Side-chain swaps in a minibinder against an ArsR family regulator

The starting design is a 66-residue helical minibinder that lays its first two helices against a bacterial transcriptional regulator of the ArsR family, mostly along one helix near the target's N-terminus.

Target sequence: MTEQSSSYLLADLERLQRAADILKTVAHPARLAIINFLEAGEQAVAQICKALGAPQPSISHHLGLMKAKGILSSRRNGSQVFYAVANKNVIEVIHCVRMHGQDSESCTAGSAPE

Starting design: SEEKERNLMRTIREIVREFIKSGLYETARFILRLFRRPLEKIPGAEELLRVIDKLERIVEKAAAAS

This is the structural model for those sequences.
């Protein structure tokens, strides 16, 4: 591999690694279900628990992990905490995974959000 | 670099392992295709593509055993 080819590969590998890290974090049925619920907008923790039929400690664990990885963001409003997907590009990557690439050739790991 | 290639291969293996554990074989196949497509367009990615080939065979073996 030439010096130019190494440079090219390194930049592409870094982009692919970012996509892989997102996918690794969401490669869990409960986390995918949470993200699917959040596609329409932010939701309070209680609403997420109700929609998924799951205990709050379990949901809060998944939310905290995804927040720590930068996939979700949160805000507090009084006694409630609301979660949302952190940006549009994360939604697009996760949507492609959920759709299994059925509708578009543009769904590739190389398109991972910044 | 070889370190970044190794890191990517490890991460993809972990993703595939998690989906196999969950019985989500079609999702595992799709994930491998997601990585295969861009890698086929990158000069020097032949070793990574061999890892993808190996993981595809592992997914199919697990699916057949289910």
């Amino acid at each position: 591999m030439t010096e130019q080819s190494s440079s090219y590969l390194l930049a592409d590998l870094e982009r692919l690694q970012r996509a892989a890290d997102i996918l690794k974090t969401v490669a869990h049925p409960a986390r995918l279900a949470i993200i699917n619920f959040l596609e329409a907008g932010e939701q309070a923790v209680a609403q997420i628990c109700k929609a998924l039929g799951a205990p709050q400690p379990s949901i809060s664990h998944h939310l905290g992990l995804m927040k720590a990885k930068g996939i979700l963001s949160s805000r507090r409003n009084g006694s409630q905490v609301f979660y949302a997907v952190a940006n549009k590009n994360v939604i697009e990557v996760i949507h492609c995974v959920r759709m299994h690439g059925q509708d578009s050739e543009s769904c590739t790991a190389g398109s991972a959000p910044e | 670099s070889e370190e970044k290639e190794r890191n990517l291969m490890r991460t993809i293996r972990e993703i595939v392992r998690e989906f196999i554990k969950s019985g989500l074989y079609e999702t595992a196949r799709f994930i491998l295709r997601l990585f295969r497509r861009p890698l086929e367009k990158i000069p020097g990615a032949e070793e990574l593509l061999r890892v993808i080939d190996k993981l595809e065979r592992i997914v199919e073996k697990a699916a057949a055993a289910s």

On the binder's first helix, K4 and E14 form salt bridges with target E14 and K24, respectively, and T11 hydrogen-bonds to target Q17. Between the polar pairs runs a nonpolar seam, where binder L8, I15, F19, I31, F35, P38 and L39 cover target L16, A20, L23 and A27. At one end, binder I42 rests on target L9 and D12. At the other, binder F30 reaches a second patch, made of target C96, V97 and H100.

The structures and outcomes here are all computed, so each verdict comes from prediction and none from an assay. Every design makes one swap in the running best, initially the starting design, and is compared with it. A swap is carried forward only if it improves the prediction.

1. I31→F is predicted to diminish binding. The isoleucine touches target L23, and the phenylalanine keeps that contact while extending to V93 and V97. Meanwhile, binder F35 loses its contact with target L16. The ring may be too bulky to fit without disturbing its neighbors, so reaching more of the target brings no net gain.

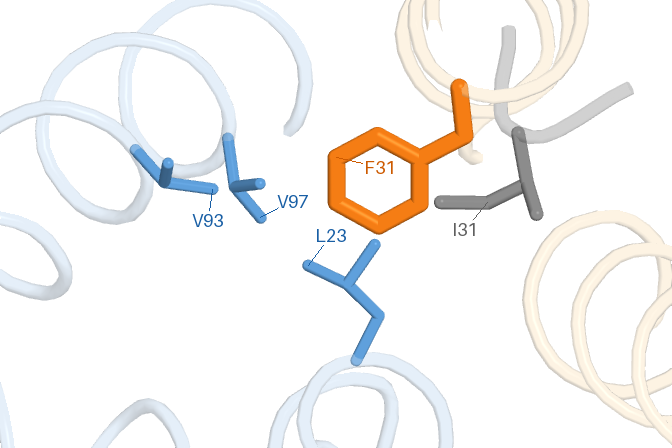
I31→F beside target L23, V93 and V97, with the old side chain in gray, the new one in orange and the target's residues in blue. Here and below, any dashes link polar atoms that lie close in one sampled model; the description keeps to bonds found in a majority of the models.

2. N7→R leaves predicted binding about where it was. The asparagine only grazes target Q17, whereas the longer arginine lies against it. No salt bridge forms, and a flexible side chain resting on a polar neighbor probably adds little.

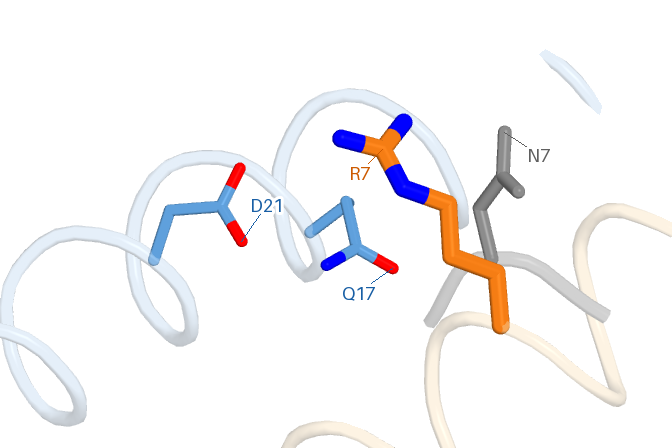
N7→R with target Q17 and D21.

3. With I42→H, the computed effect is neutral. This binder loop residue originally sits against target L9 and D12. Histidine keeps L9, adds Y8 and hydrogen-bonds to D12. That is reasonable chemistry for a partly polar edge, but it seems only to replace what the isoleucine supplied.

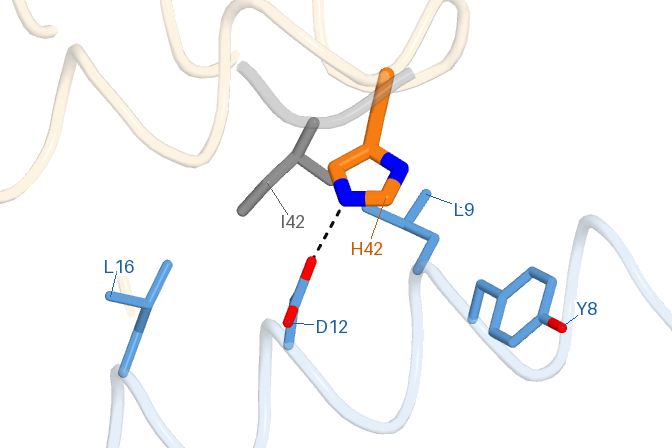
I42→H with target Y8, L9, D12 and L16.

4. I42→M also makes no appreciable difference to predicted binding. Methionine retains the contacts with target L9 and D12 and stretches to L13, while binder T27 gains a hydrogen bond to target H100. Branched, aromatic and flexible side chains all fare alike at position 42, which suggests that this end of the interface is permissive.

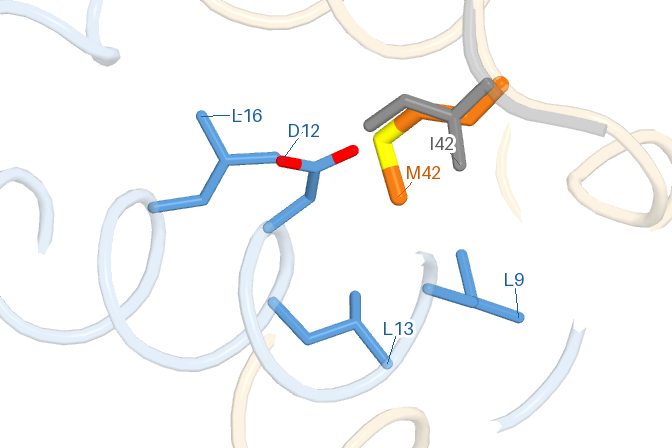
I42→M with target L9, D12, L13 and L16.

5. I15→T is computed to be about as favorable as the running best. The isoleucine lies within the seam, against target A20, L23 and K24. The smaller threonine gives up A20, keeps the other two and hydrogen-bonds to the backbone of K24. Binder E14, E18 and F35 also gain contacts, with target K24, A27 and A19 respectively. Together these may offset the lost nonpolar surface.

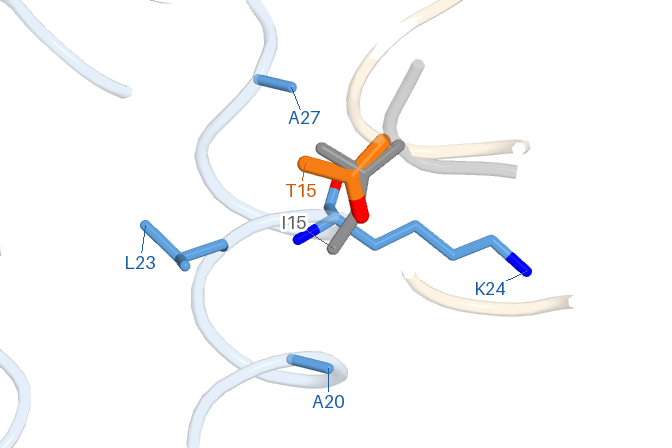
I15→T with target A20, L23, K24 and A27.

6. S22→D gives a poorer predicted binder. The serine, at the end of the binder's first helix, just brushes target P29, and the aspartate makes no consistent contact at all. So small a loss hardly explains the outcome. One possibility is that a carboxylate is unwelcome beside this largely nonpolar part of the target.

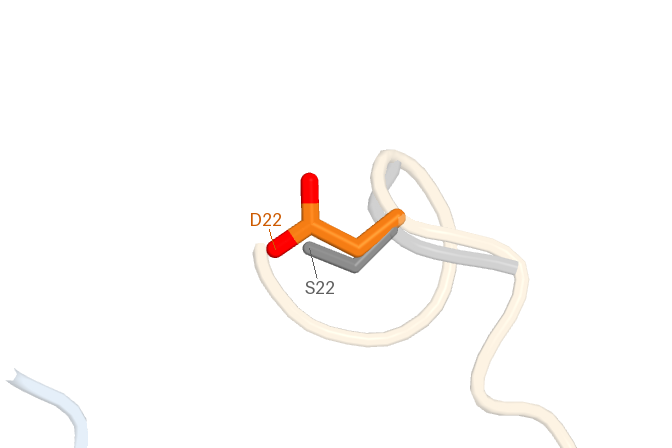
S22→D, with the old binder laid onto the new pose and no target residue near enough to draw.

7. For E5→S, predicted binding is essentially unchanged. The glutamate leans on target L13, which the short serine scarcely reaches. At the far end of the interface, binder E26 and T27 pick up target H100 and V97, respectively, as binder F30 lets go of H100. The contact with L13 appears to be dispensable.

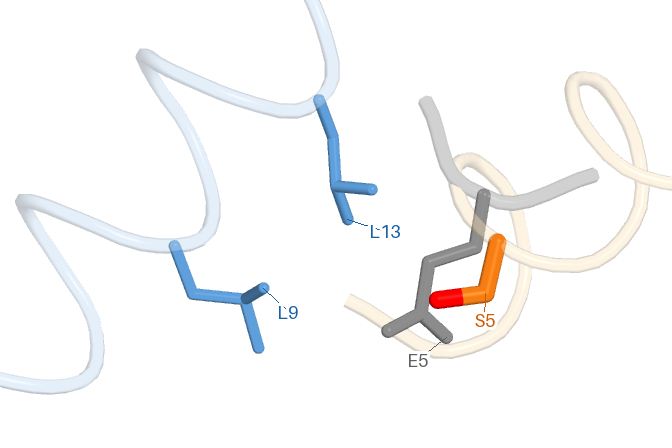
E5→S with target L9 and L13.

8. E26→H is predicted to boost binding. The glutamate, early in the binder's second helix, makes only glancing contact with target H100. Histidine instead rests against C107 in the target's C-terminal tail, and the binder settles into a different pose, with its T27 against target V97. The ring may suit this surface, or the benefit may come from removing a negative charge near a tail that carries target D103 and E105. This design becomes the running best.

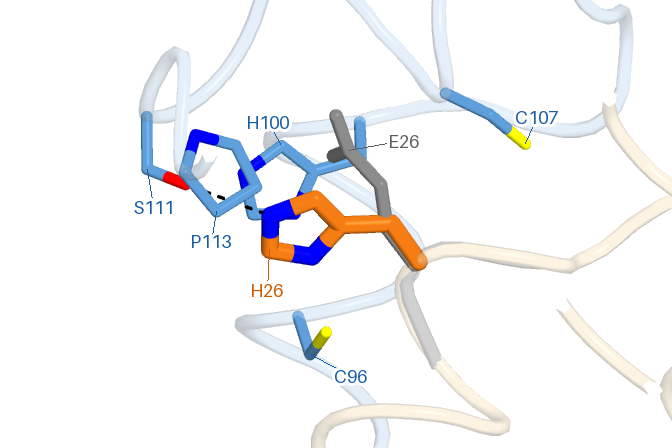
E26→H with target C96, H100, C107, S111 and P113, the old binder laid onto the new pose.

9. Swapping E5→D has no clear effect on predicted binding. In the running best, the glutamate now only skims target L13, and the aspartate does the same. The binder moves somewhat on the target without any benefit. As with serine, shortening this side chain seems to cost little.

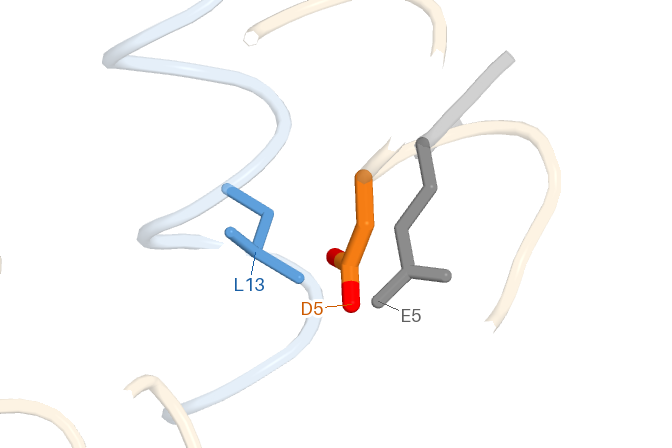
E5→D with target L13.

10. L24→R is computed to be unfavorable. From the loop between the binder's first two helices, the leucine rests on target V97, while the arginine finds no lasting partner. The binder repositions and its T27 also loses V97, although its L34 and F35 now meet target T108 and A109. A long, charged side chain is probably a poor cover for a valine, and the new contacts with the tail do not make up the difference.

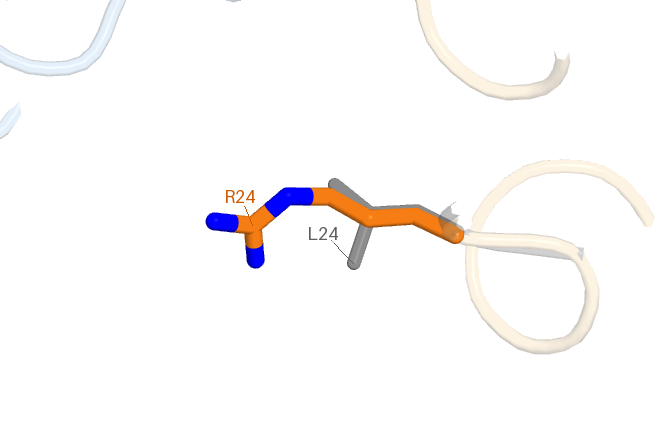
L24→R, with the old binder laid onto the new pose and no target residue within drawing range.

11. I15→E is predicted to diminish binding sharply. The isoleucine covers target A20, L23 and K24, but with glutamate the binder cannot be placed reliably, so there are no new contacts to interpret. Since threonine is tolerated here, polarity alone is unlikely to be the trouble. More plausibly, burying a full charge against target A20 and L23 is too costly, even with K24 nearby.

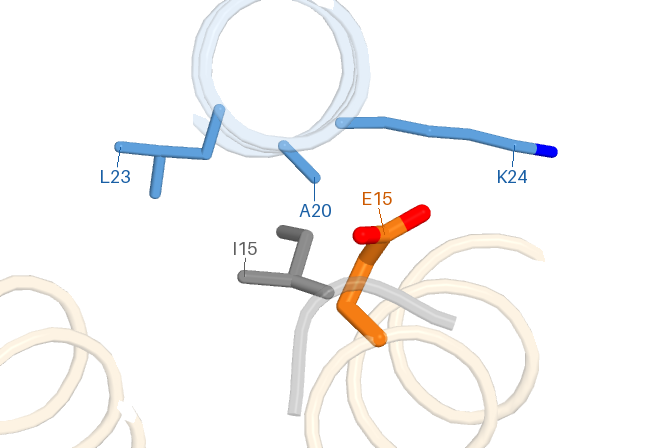
I15→E with target A20, L23 and K24.

12. L34→K makes a better predicted binder. The leucine has no regular contact with the target. Lysine forms a salt bridge with target E92, hydrogen-bonds to the backbone of S111 and lies against P113. Elsewhere, binder F19 gains target L32 and binder H26 gains target C96. The likely advantage is that an idle nonpolar side chain gives way to one with the length and charge to reach an acidic partner. K34 joins H26 in the running best.

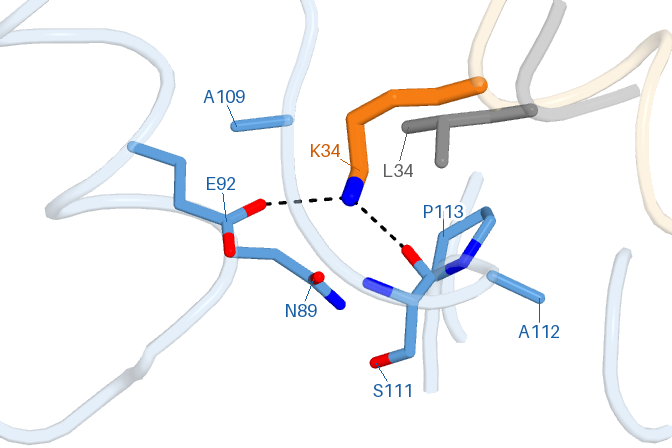
L34→K with target N89, E92, A109, S111, A112 and P113.

13. The swap S22→M is computed to be favorable. Where serine hardly reaches target P29, methionine spreads across A27, P29 and L32. A long, flexible, nonpolar side chain suits this patch and probably extends the seam beyond binder F19. That reading also fits the poorer result with aspartate, which is short and charged. M22 is carried forward with H26 and K34.

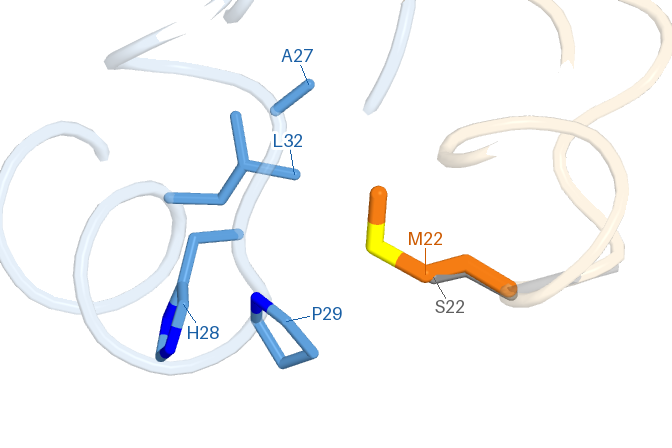
S22→M with target A27, H28, P29 and L32.

14. H26→K is neither a better nor a poorer predicted binder. The histidine's contact with target C107 is exchanged for lysine contacts with H100 and S104. Binder P38 gains target P113, and binder T27 loses target C96. Since lysine does as well as histidine, the earlier gain at this position may owe more to removing the glutamate than to the ring itself. The running best keeps H26.

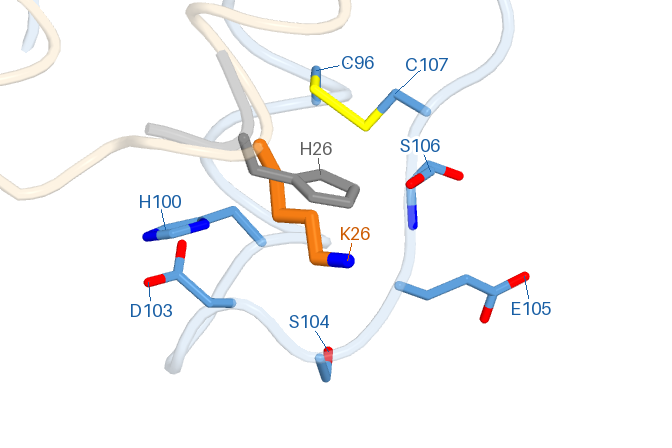
H26→K with target C96, H100, D103, S104, E105, S106 and C107.

15. With F19→R, the design is a much poorer predicted binder. The phenylalanine sits against target A27 and L32. Arginine keeps A27 and hydrogen-bonds to its backbone, but gives up L32. The binder's placement changes: its F30 gains target H100, but its T11 loses contact with target K24, and its E18 and M22 both lose A27. The ring seems to anchor this stretch of the first helix, and one hydrogen bond is apparently small compensation for putting a charge in a nonpolar site.

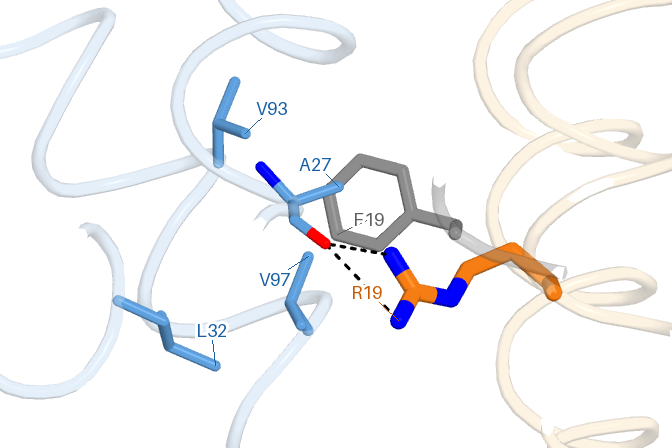
F19→R with target A27, L32, V93 and V97.

16. T11→L comes out level with the running best in predicted binding. Leucine preserves the threonine's contacts with target A20 and K24 but cannot hydrogen-bond to Q17. The backbone hydrogen bond between binder L8 and target Q17 goes too, while binder N7 comes to rest against that glutamine. Either these bonds contribute little, or the added nonpolar surface balances their loss.

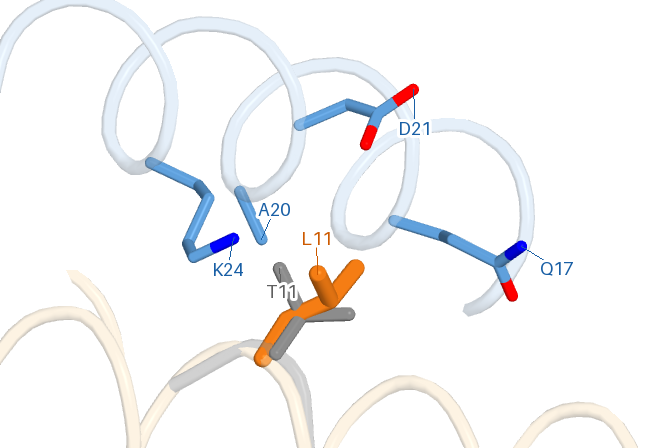
T11→L with target Q17, A20, D21 and K24.

17. F35→L is predicted neither to boost nor to diminish binding. The phenylalanine spans target L16, A20 and L23, whereas the leucine only grazes L16. Binder L8 gains a contact with target Q17, and binder F30 loses one with target V93. The contacts do not explain why giving up so much packing costs so little. F35 stays in the running best.

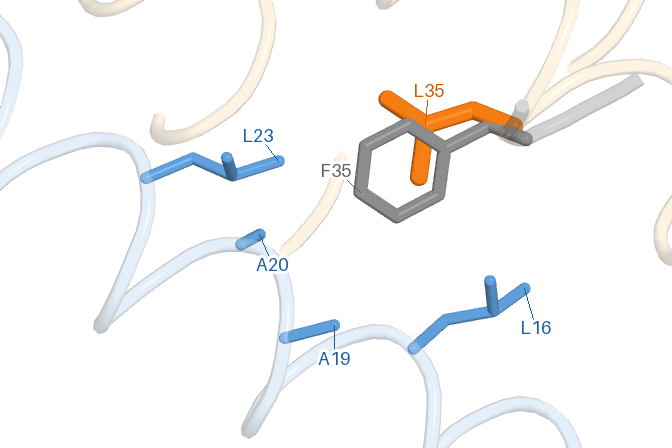
F35→L with target L16, A19, A20 and L23.

The best design overall is design 13, which carries S22→M, E26→H and L34→K. It is a far better predicted binder than the starting design, and its interface is modelled with confidence.

Final design: SEEKERNLMRTIREIVREFIKMGLYHTARFILRKFRRPLEKIPGAEELLRVIDKLERIVEKAAAAS

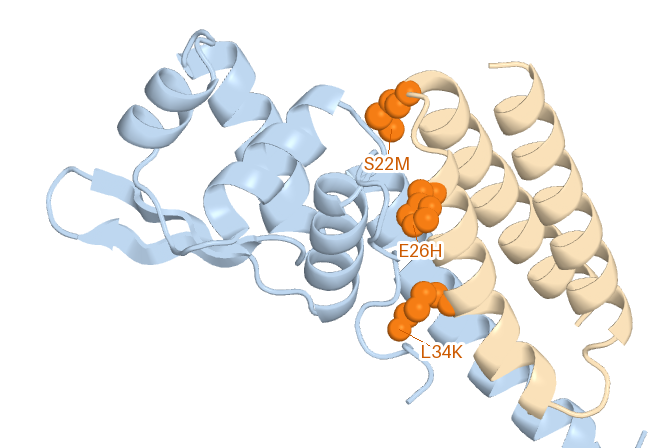
The whole final complex, with the target in pale blue, the binder in pale orange and the side chains that differ from the start as orange spheres.

For this target, the predictions favor a nonpolar seam that runs from its L16 through A20 and L23 to A27, P29 and L32, and across to V97. On the binder, that means an uncharged side chain at 15, where isoleucine and threonine both serve, phenylalanine at 19, a long nonpolar residue such as methionine at 22, and leucine at 24. Toward the target's C-terminus, they favor histidine or lysine over glutamate at binder position 26, and a lysine at 34 that can pair with target E92. Binder positions 5, 7, 11, 35 and 42 tolerate the alternatives tried but gain nothing from them.

The main thing the predictions disfavor is charge in the seam. Glutamate at binder position 15 and arginine at 19 carry the largest computed penalties, followed by aspartate at 22 and arginine at 24. Extra bulk is also unwelcome at 31, where isoleucine does better than phenylalanine. The computed gains all come at binder positions that begin with little or no target contact, once they carry a side chain suited to the nearby surface.